# Fitting an antibody to an archaeal DUF2283 protein

The target was a DUF2283 domain-containing protein from Archaea. Its site consisted mostly of strands and loops, with many acidic side chains set among hydrophobic ones.

Target sequence: MKVEYDKEADAAYIYLKYPILDGEAKRTIQLNDNIVLDFDKDKKLIGVEILDASSVLNRKALLEVQSS

Starting antibody Fv: VH: EVQLLESGGGLVQPGGSLRLSCAASGFTFFDLLMSWVRQAPGKGLEWVSSILPEIGDTYYADSVKGRFTISRDNSKNTLYLQMNSLRAEDTAVYYCAREYREPTPGGKITTVWGQGTTVTVSS VL: QAVLTQPASLSASPGASASLTCTLRSGISVGGRRIYWYQQKPGSPPQYLLRYKAGSDKQQGSGVPSRFSGSKDASANAGILLISGLQSEDEADYYCMISQDNRWVFGGGTKLTVL

The two are predicted to dock like this:
Amino acid sequence: MKVEYDKEADAAYIYLKYPILDGEAKRTIQLNDNIVLDFDKDKKLIGVEILDASSVLNRKALLEVQSS
Amino acid sequence: EVQLLESGGGLVQPGGSLRLSCAASGFTFFDLLMSWVRQAPGKGLEWVSSILPEIGDTYYADSVKGRFTISRDNSKNTLYLQMNSLRAEDTAVYYCAREYREPTPGGKITTVWGQGTTVTVSS
Amino acid sequence: QAVLTQPASLSASPGASASLTCTLRSGISVGGRRIYWYQQKPGSPPQYLLRYKAGSDKQQGSGVPSRFSGSKDASANAGILLISGLQSEDEADYYCMISQDNRWVFGGGTKLTVL
Repeated sequence: MKVEYDKEADAAYIYLKYPILDGEAKRTIQLNDNIVLDFDKDKKLIGVEILDASSVLNRKALLEVQSS
Repeated sequence: EVQLLESGGGLVQPGGSLRLSCAASGFTFFDLLMSWVRQAPGKGLEWVSSILPEIGDTYYADSVKGRFTISRDNSKNTLYLQMNSLRAEDTAVYYCAREYREPTPGGKITTVWGQGTTVTVSS
Repeated sequence: QAVLTQPASLSASPGASASLTCTLRSGISVGGRRIYWYQQKPGSPPQYLLRYKAGSDKQQGSGVPSRFSGSKDASANAGILLISGLQSEDEADYYCMISQDNRWVFGGGTKLTVL
């Protein structure tokens, strides 16, 4: 499990499988304006994209994401 | 390439009903937000309704809530807008619009618009 | 009170620059928002131009010339669409949009005239 955080964009990507190979994400589900889920061909969750992370994540989770 | 085509517009009397369709090619509707946006003659863009198709959540402008219903049909890759109790102020060109996200981590999001279908509500 | 306010019209000369503003209502900060911009020519559907939140969170629409760019004016609580090197084909209506709680909110639009 790997977390990447772009401080300037305030965006995080949580890799539940790392790396995600080209074409491996087969289905994307949008939960809301800020949260997107990526799934593989077997319907397994492989990644989570979090936009506007400082407003979406609770304080403790945000500190962990920012320190990664 | 991603394309959207609306249909189902026409002339209808006040109190009548129409069902608009938006056919998509080059992608499926069911992963990202799909929307209807209308434009009355000589006026600006007005958001009407959106659907998050996988979760089933729907959203409506106050001006249409209770009269319009957004839905989709996965087997036909088609978005619908059922319009009931139509009023003269519903006269507009109706566009469908879809957010498109590249299927990669941090993938770019853009909006694709259809050509529009005209609804005229008049006695 | 409108959520997004755009001036109704703006004129500029060919070759000059136009700065189109999209001001957010008091209580809604521009700093945390993605601002979407669309161009619409008479008789045509809107076309996506670009979106802007920050220098590292921006995106140009496919085929949109680099003379179109987005920015923000925090002191005015506004998104900005800058069009440099104005050409006659840039004469159009321009709309800004934000997504708020999965609802789209458009500005009233600005008619840009290139004289």

Numbering runs sequentially along each chain, and antibody residues are marked VH or VL. All structures and outcomes here came from computation, not from experiments.

## The target's strands and neighboring loops

Let's talk about phenylalanine in place of VH Gly106, lysine in place of VL Arg33 and tyrosine in place of VL Gln100. The glycine, in CDR-H3, grazed target Tyr13 and Glu49, the arginine had no stable partner, and the glutamine brushed target Asp33.

Together they greatly helped predicted binding and were kept. The phenylalanine lay against target Glu4, Asp6, Ala11, Ala12 and Tyr13, and its backbone hydrogen-bonded to target Glu49. Neither VL change added contacts, so burying the ring was a plausible explanation, though it was never tested alone.

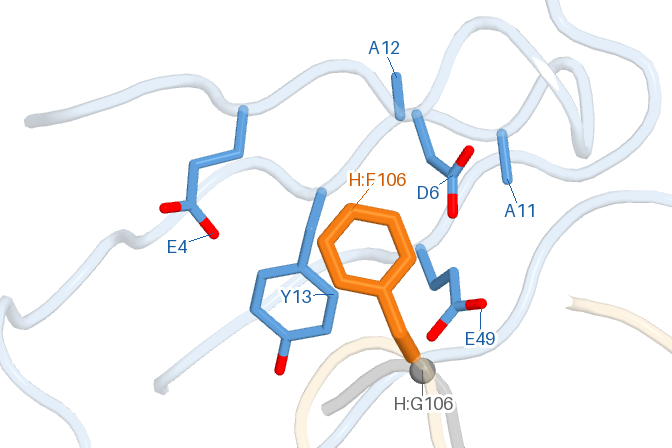
Phenylalanine (new, orange) in place of VH Gly106 (old, gray), with target Glu4, Asp6, Ala11, Ala12, Tyr13 and Glu49 in blue. Dashes in these pictures mark polar contacts in a single prediction; the text counts only contacts that most of the models share.

The next candidate put serine in place of VL Lys53, which hydrogen-bonded to the backbone of target Ala9, and glutamine back in place of VL Tyr100, which skimmed target Asp33. This variant roughly kept its predicted affinity and was not adopted. The serine hardly reached target Ala9, suggesting that the bond was dispensable.

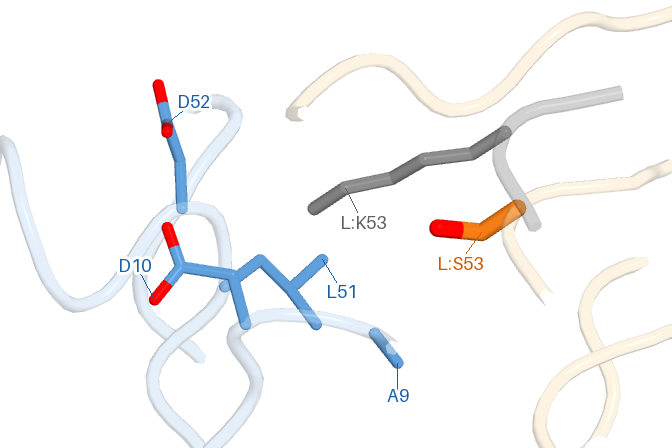
Serine in place of VL Lys53, with target Ala9, Asp10, Leu51 and Asp52.

Asparagine in place of VH Leu52, which rested on target Gln30, came with tyrosine in place of VH Phe106, the ring against target Ala11 to Tyr13. The pair was likely a major setback, and no reliable binding pose emerged. Both changes added polarity at packing sites, but their effects could not be separated.

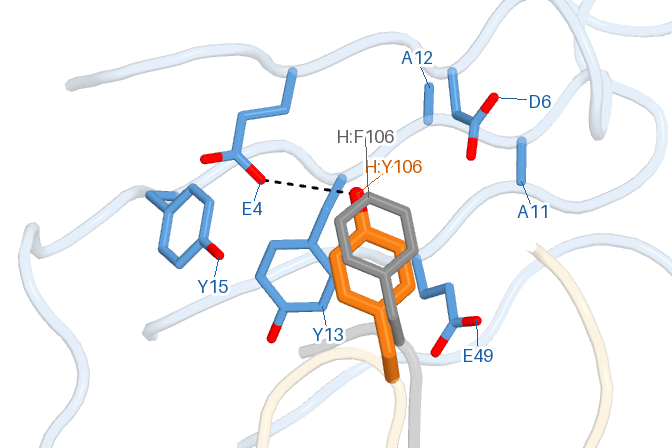
Tyrosine in place of VH Phe106, with target residues including Ala11, Ala12 and Tyr13.

## The VL loops and the target's aspartates

In CDR-L3, VL Asp101 hydrogen-bonded through its backbone to target Asp33. When alanine took its place in the best design so far, predicted binding improved, and the change stayed. The backbone bond survived, and VL Lys33 gained a salt bridge to target Asp52. Removing a negative charge near target Asp33 may have eased repulsion in this setting.

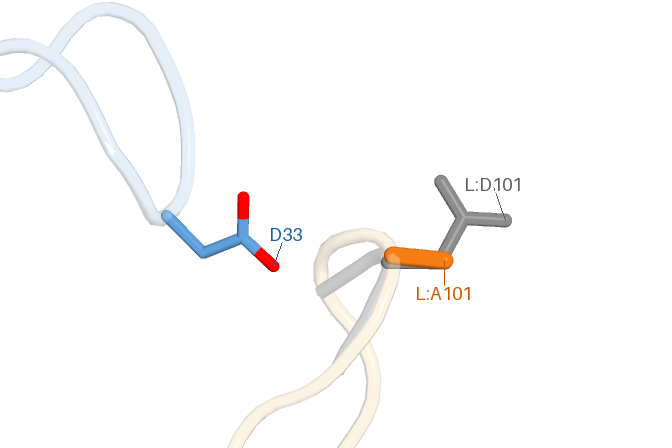
Alanine in place of VL Asp101, beside target Asp33.

Consider arginine in place of VL Gly32 and lysine in place of VL Asn102. The glycine lightly touched target Asp10 and Asp52, while the asparagine nestled against target Asn32 and Asp33, hydrogen-bonding with the latter. The pair hurt modelled binding. Both new side chains made only glancing contact, and the bonds from VL positions 101 and 102 to target Asp33 disappeared, a likely source of the loss.

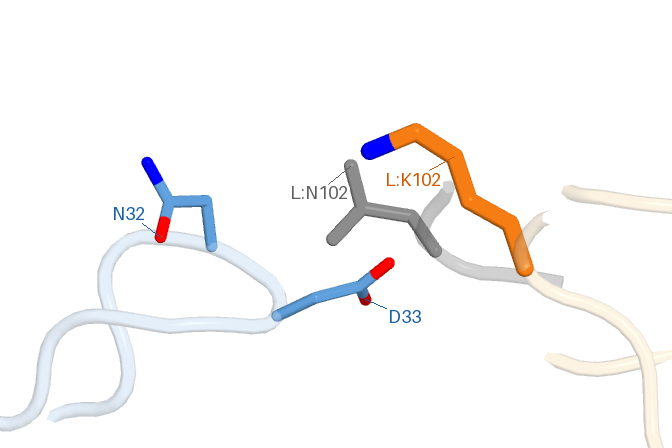
Lysine in place of VL Asn102, with target Asn32 and Asp33.

Methionine went in place of VH Leu33, whose backbone bonded to target Gln30, and serine in place of VL Gly31, which grazed target Asp10. This variant gained predicted affinity and became the best design so far.

The methionine kept the backbone bond, and the serine hydrogen-bonded to target Asp10, a natural pairing of hydroxyl and carboxylate. VH Ile109 and VL Lys53 also picked up contacts with target Leu51. Either change could have contributed.

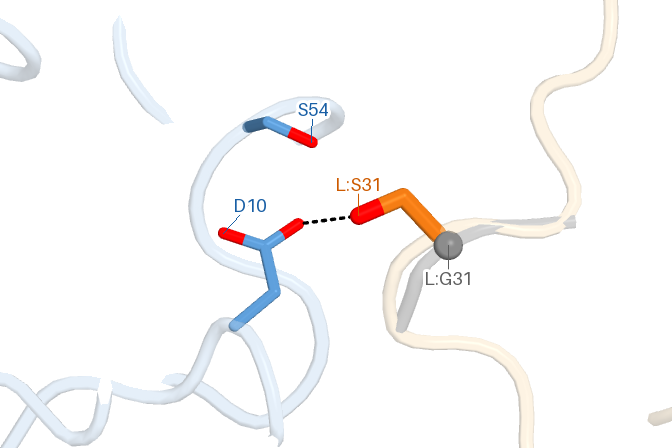
Serine in place of VL Gly31, with target Asp10 and Ser54.

## Along the target from Lys26 to Asp38

One candidate combined glycine in place of VH Phe30, proline in place of VL Gly32 and tyrosine in place of VL Ser99. The phenylalanine covered target Lys26 to Thr28, the original glycine skirted the loops carrying target Asp10 and Asp52, and the serine hydrogen-bonded to target Asp33. This was likely a large step backward. With no trustworthy pose, lost packing, backbone strain and crowding all remained possible causes.

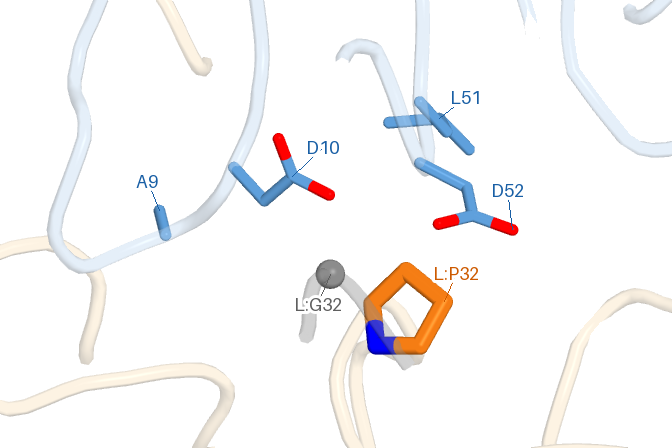
Proline in place of VL Gly32, with target Ala9, Asp10, Leu51 and Asp52.

VH Arg101, in CDR-H3, formed salt bridges with target Asp38 and Glu49, hydrogen-bonded to target Thr28 and leaned on target Val36. When leucine alone was introduced there, predicted binding declined sharply, and the antibody could not be placed with confidence. The acidic patch probably needed the charge and hydrogen-bond donors that leucine lacks.

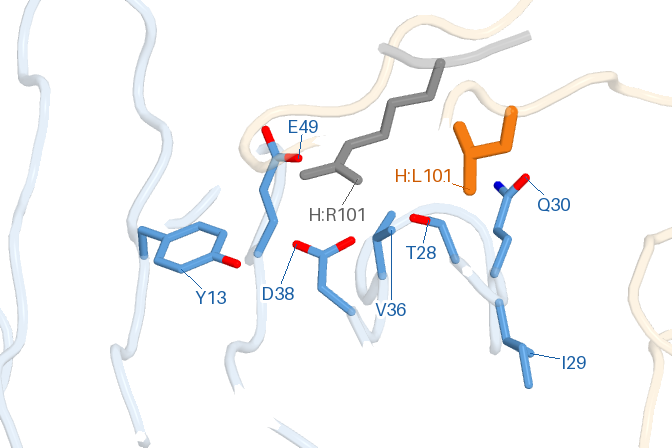
Leucine in place of VH Arg101, with target residues including Thr28, Val36, Asp38 and Glu49.

Now take lysine in place of VL Asn102 by itself, where the asparagine had contacted target Asn32 and bonded with target Asp33. It badly hurt predicted binding. The lysine scarcely met target Asp33, and VL contacts with target Asp10, Leu51 and Asp52 also vanished. Hydrogen-bond geometry apparently mattered more here than opposite charge.

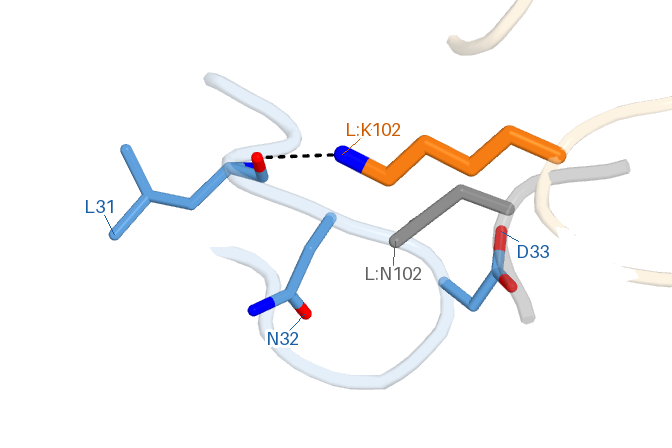
Lysine in place of VL Asn102, with target Leu31, Asn32 and Asp33.

Tyrosine in place of VH Phe30, which lay across target Lys26 to Thr28, was paired with phenylalanine in place of VL Arg34, which brushed target Leu51. The variant lost much of its predicted affinity. The tyrosine touched its strand only lightly, the new phenylalanine found no lasting partner, and several VL polar contacts were lost. Either change might have shifted the fit.

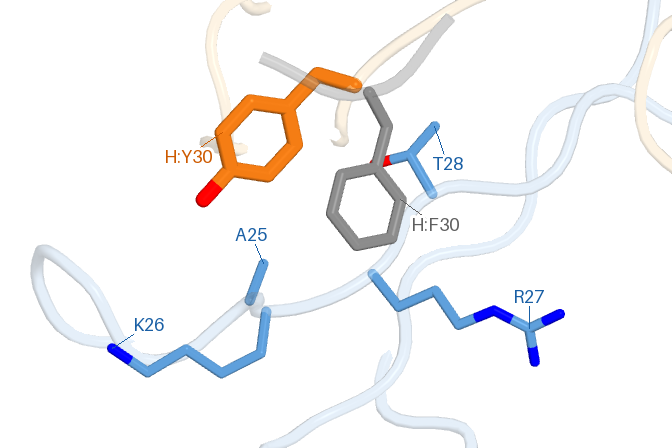
Tyrosine in place of VH Phe30, with target Ala25, Lys26, Arg27 and Thr28.

Alanine in place of VL Ser99 removed the hydroxyl that bonded to target Asp33. This was likely a severe setback. The alanine made no stable contact, and bonds to target Thr28 and Asp10 disappeared elsewhere, while target Asp52 switched salt-bridge partners. That small hydroxyl seemed to help position the wider interface.

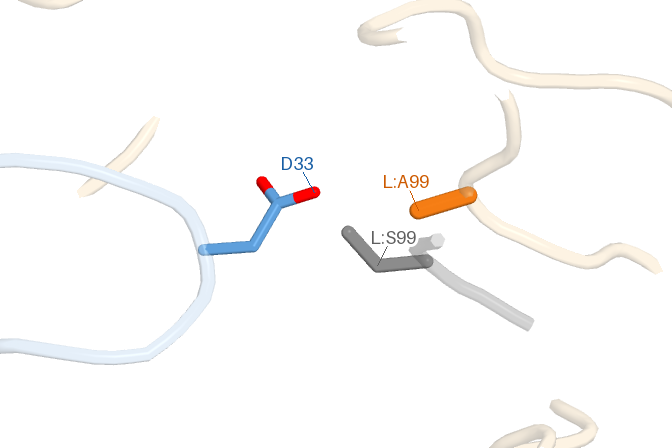
Alanine in place of VL Ser99, beside target Asp33.

VH Leu52, in CDR-H2, sat against target Gln30. When phenylalanine replaced it, computed binding held about steady, so leucine stayed. The ring also reached target Asn32 and Asp33, but covering such polar residues may have offered little.

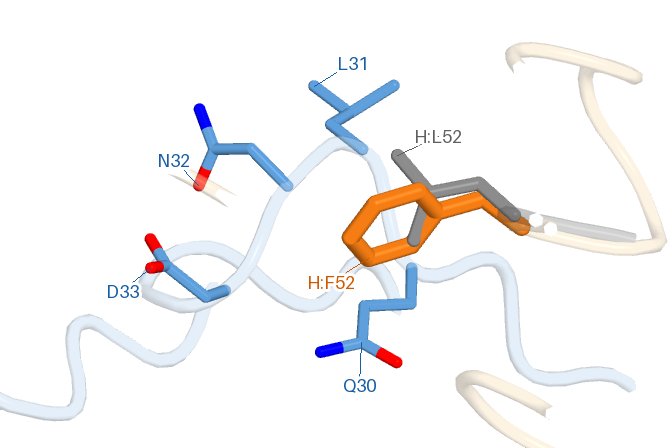
Phenylalanine in place of VH Leu52, with target Gln30, Leu31, Asn32 and Asp33.

## Across the VH and VL loops

Let's turn to isoleucine in place of VH Leu32, arginine in place of VL Lys33 and tyrosine in place of VL Ala54. The leucine contacted target Gln30, the lysine paired with target Asp52, and the alanine fitted against target Glu8 and Ala9. The combination greatly hurt predicted binding and gave no dependable pose. Tyrosine may have been too bulky, though no change was isolated.

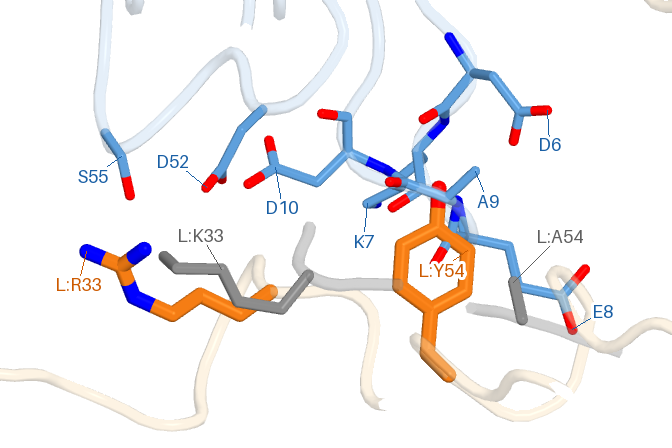
Tyrosine in place of VL Ala54 and arginine in place of VL Lys33, laid onto the earlier design's pose near target Glu8, Ala9 and Asp52.

Isoleucine went in place of VH Thr111, which had no consistent target contact, and aspartate returned in place of VL Ala101, whose backbone bonded to target Asp33. The variant gained predicted affinity, and both changes were carried forward.

Neither position altered its contacts, although the backbone of VL Gly32 gained a hydrogen bond to target Asp52. The contacts did not clearly explain the gain, especially as alanine had earlier outperformed aspartate.

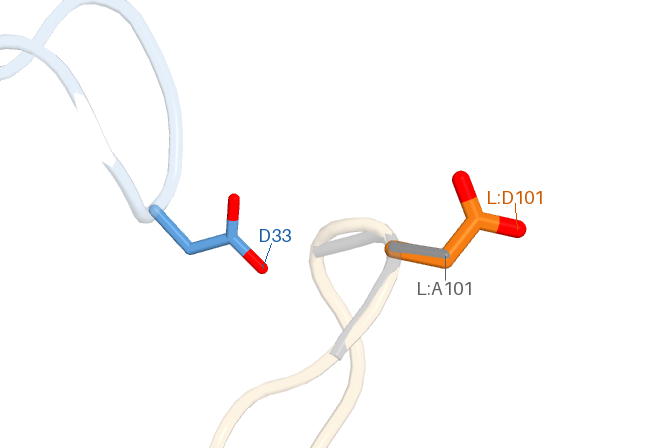
Aspartate in place of VL Ala101, beside target Asp33.

Leucine in place of VH Arg101, the partner of target Thr28, Val36, Asp38 and Glu49, came with glutamate in place of VL Asp101, backbone-bonded to target Asp33. This was likely a setback. The glutamate preserved its bond, but the leucine merely rested against target Glu49. As with leucine alone, losing the arginine's salt bridges was the probable cost.

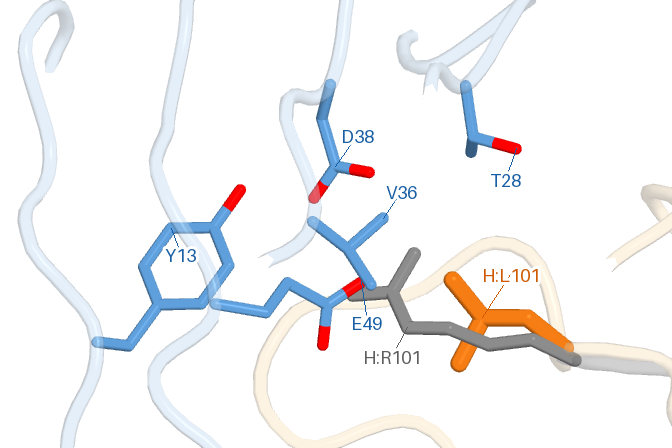
Leucine in place of VH Arg101, with target Tyr13, Thr28, Val36, Advanced Asp38 and Glu49.

## The whole interface

The best design overall carried VH Met33, Phe106 and Ile111 with VL Ser31, Lys33 and Tyr100. It was predicted to bind far better than the starting antibody, through a confidently modelled interface.

Final sequence: VH: EVQLLESGGGLVQPGGSLRLSCAASGFTFFDLMMSWVRQAPGKGLEWVSSILPEIGDTYYADSVKGRFTISRDNSKNTLYLQMNSLRAEDTAVYYCAREYREPTPFGKITIVWGQGTTVTVSS VL: QAVLTQPASLSASPGASASLTCTLRSGISVSGKRIYWYQQKPGSPPQYLLRYKAGSDKQQGSGVPSRFSGSKDASANAGILLISGLQSEDEADYYCMISYDNRWVFGGGTKLTVL

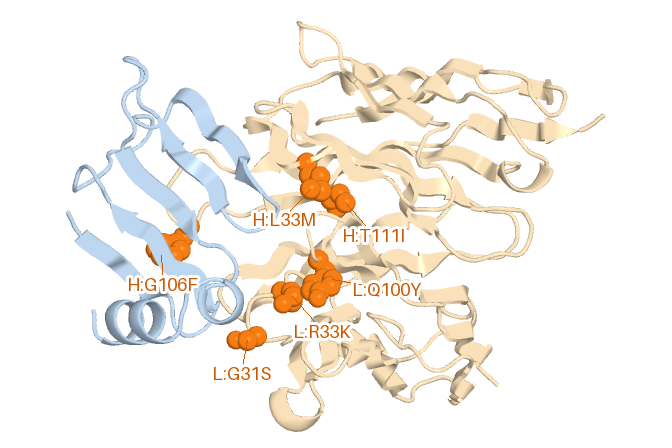
The final complex, with the target pale blue, the antibody pale orange and side chains that differ from the start as orange spheres.

The predictions most clearly favored arginine at VH 101 against target Asp38 and Glu49, and compact hydrogen-bonding residues, VL Ser99 and Asn102, around target Asp33. Combined changes also supported phenylalanines at VH 30 and 106 over the target's strands, serine at VL 31 beside target Asp10, and small residues at VL 32 and 54. VH 52 accepted either leucine or phenylalanine, while VL 101 bonded through its backbone and showed no consistent side-chain preference.

The predictions argued against leucine at the acidic patch, against removing the hydroxyl of VL Ser99, and against trading the hydrogen bonds of VL Asn102 for a positive charge just because the target nearby was acidic.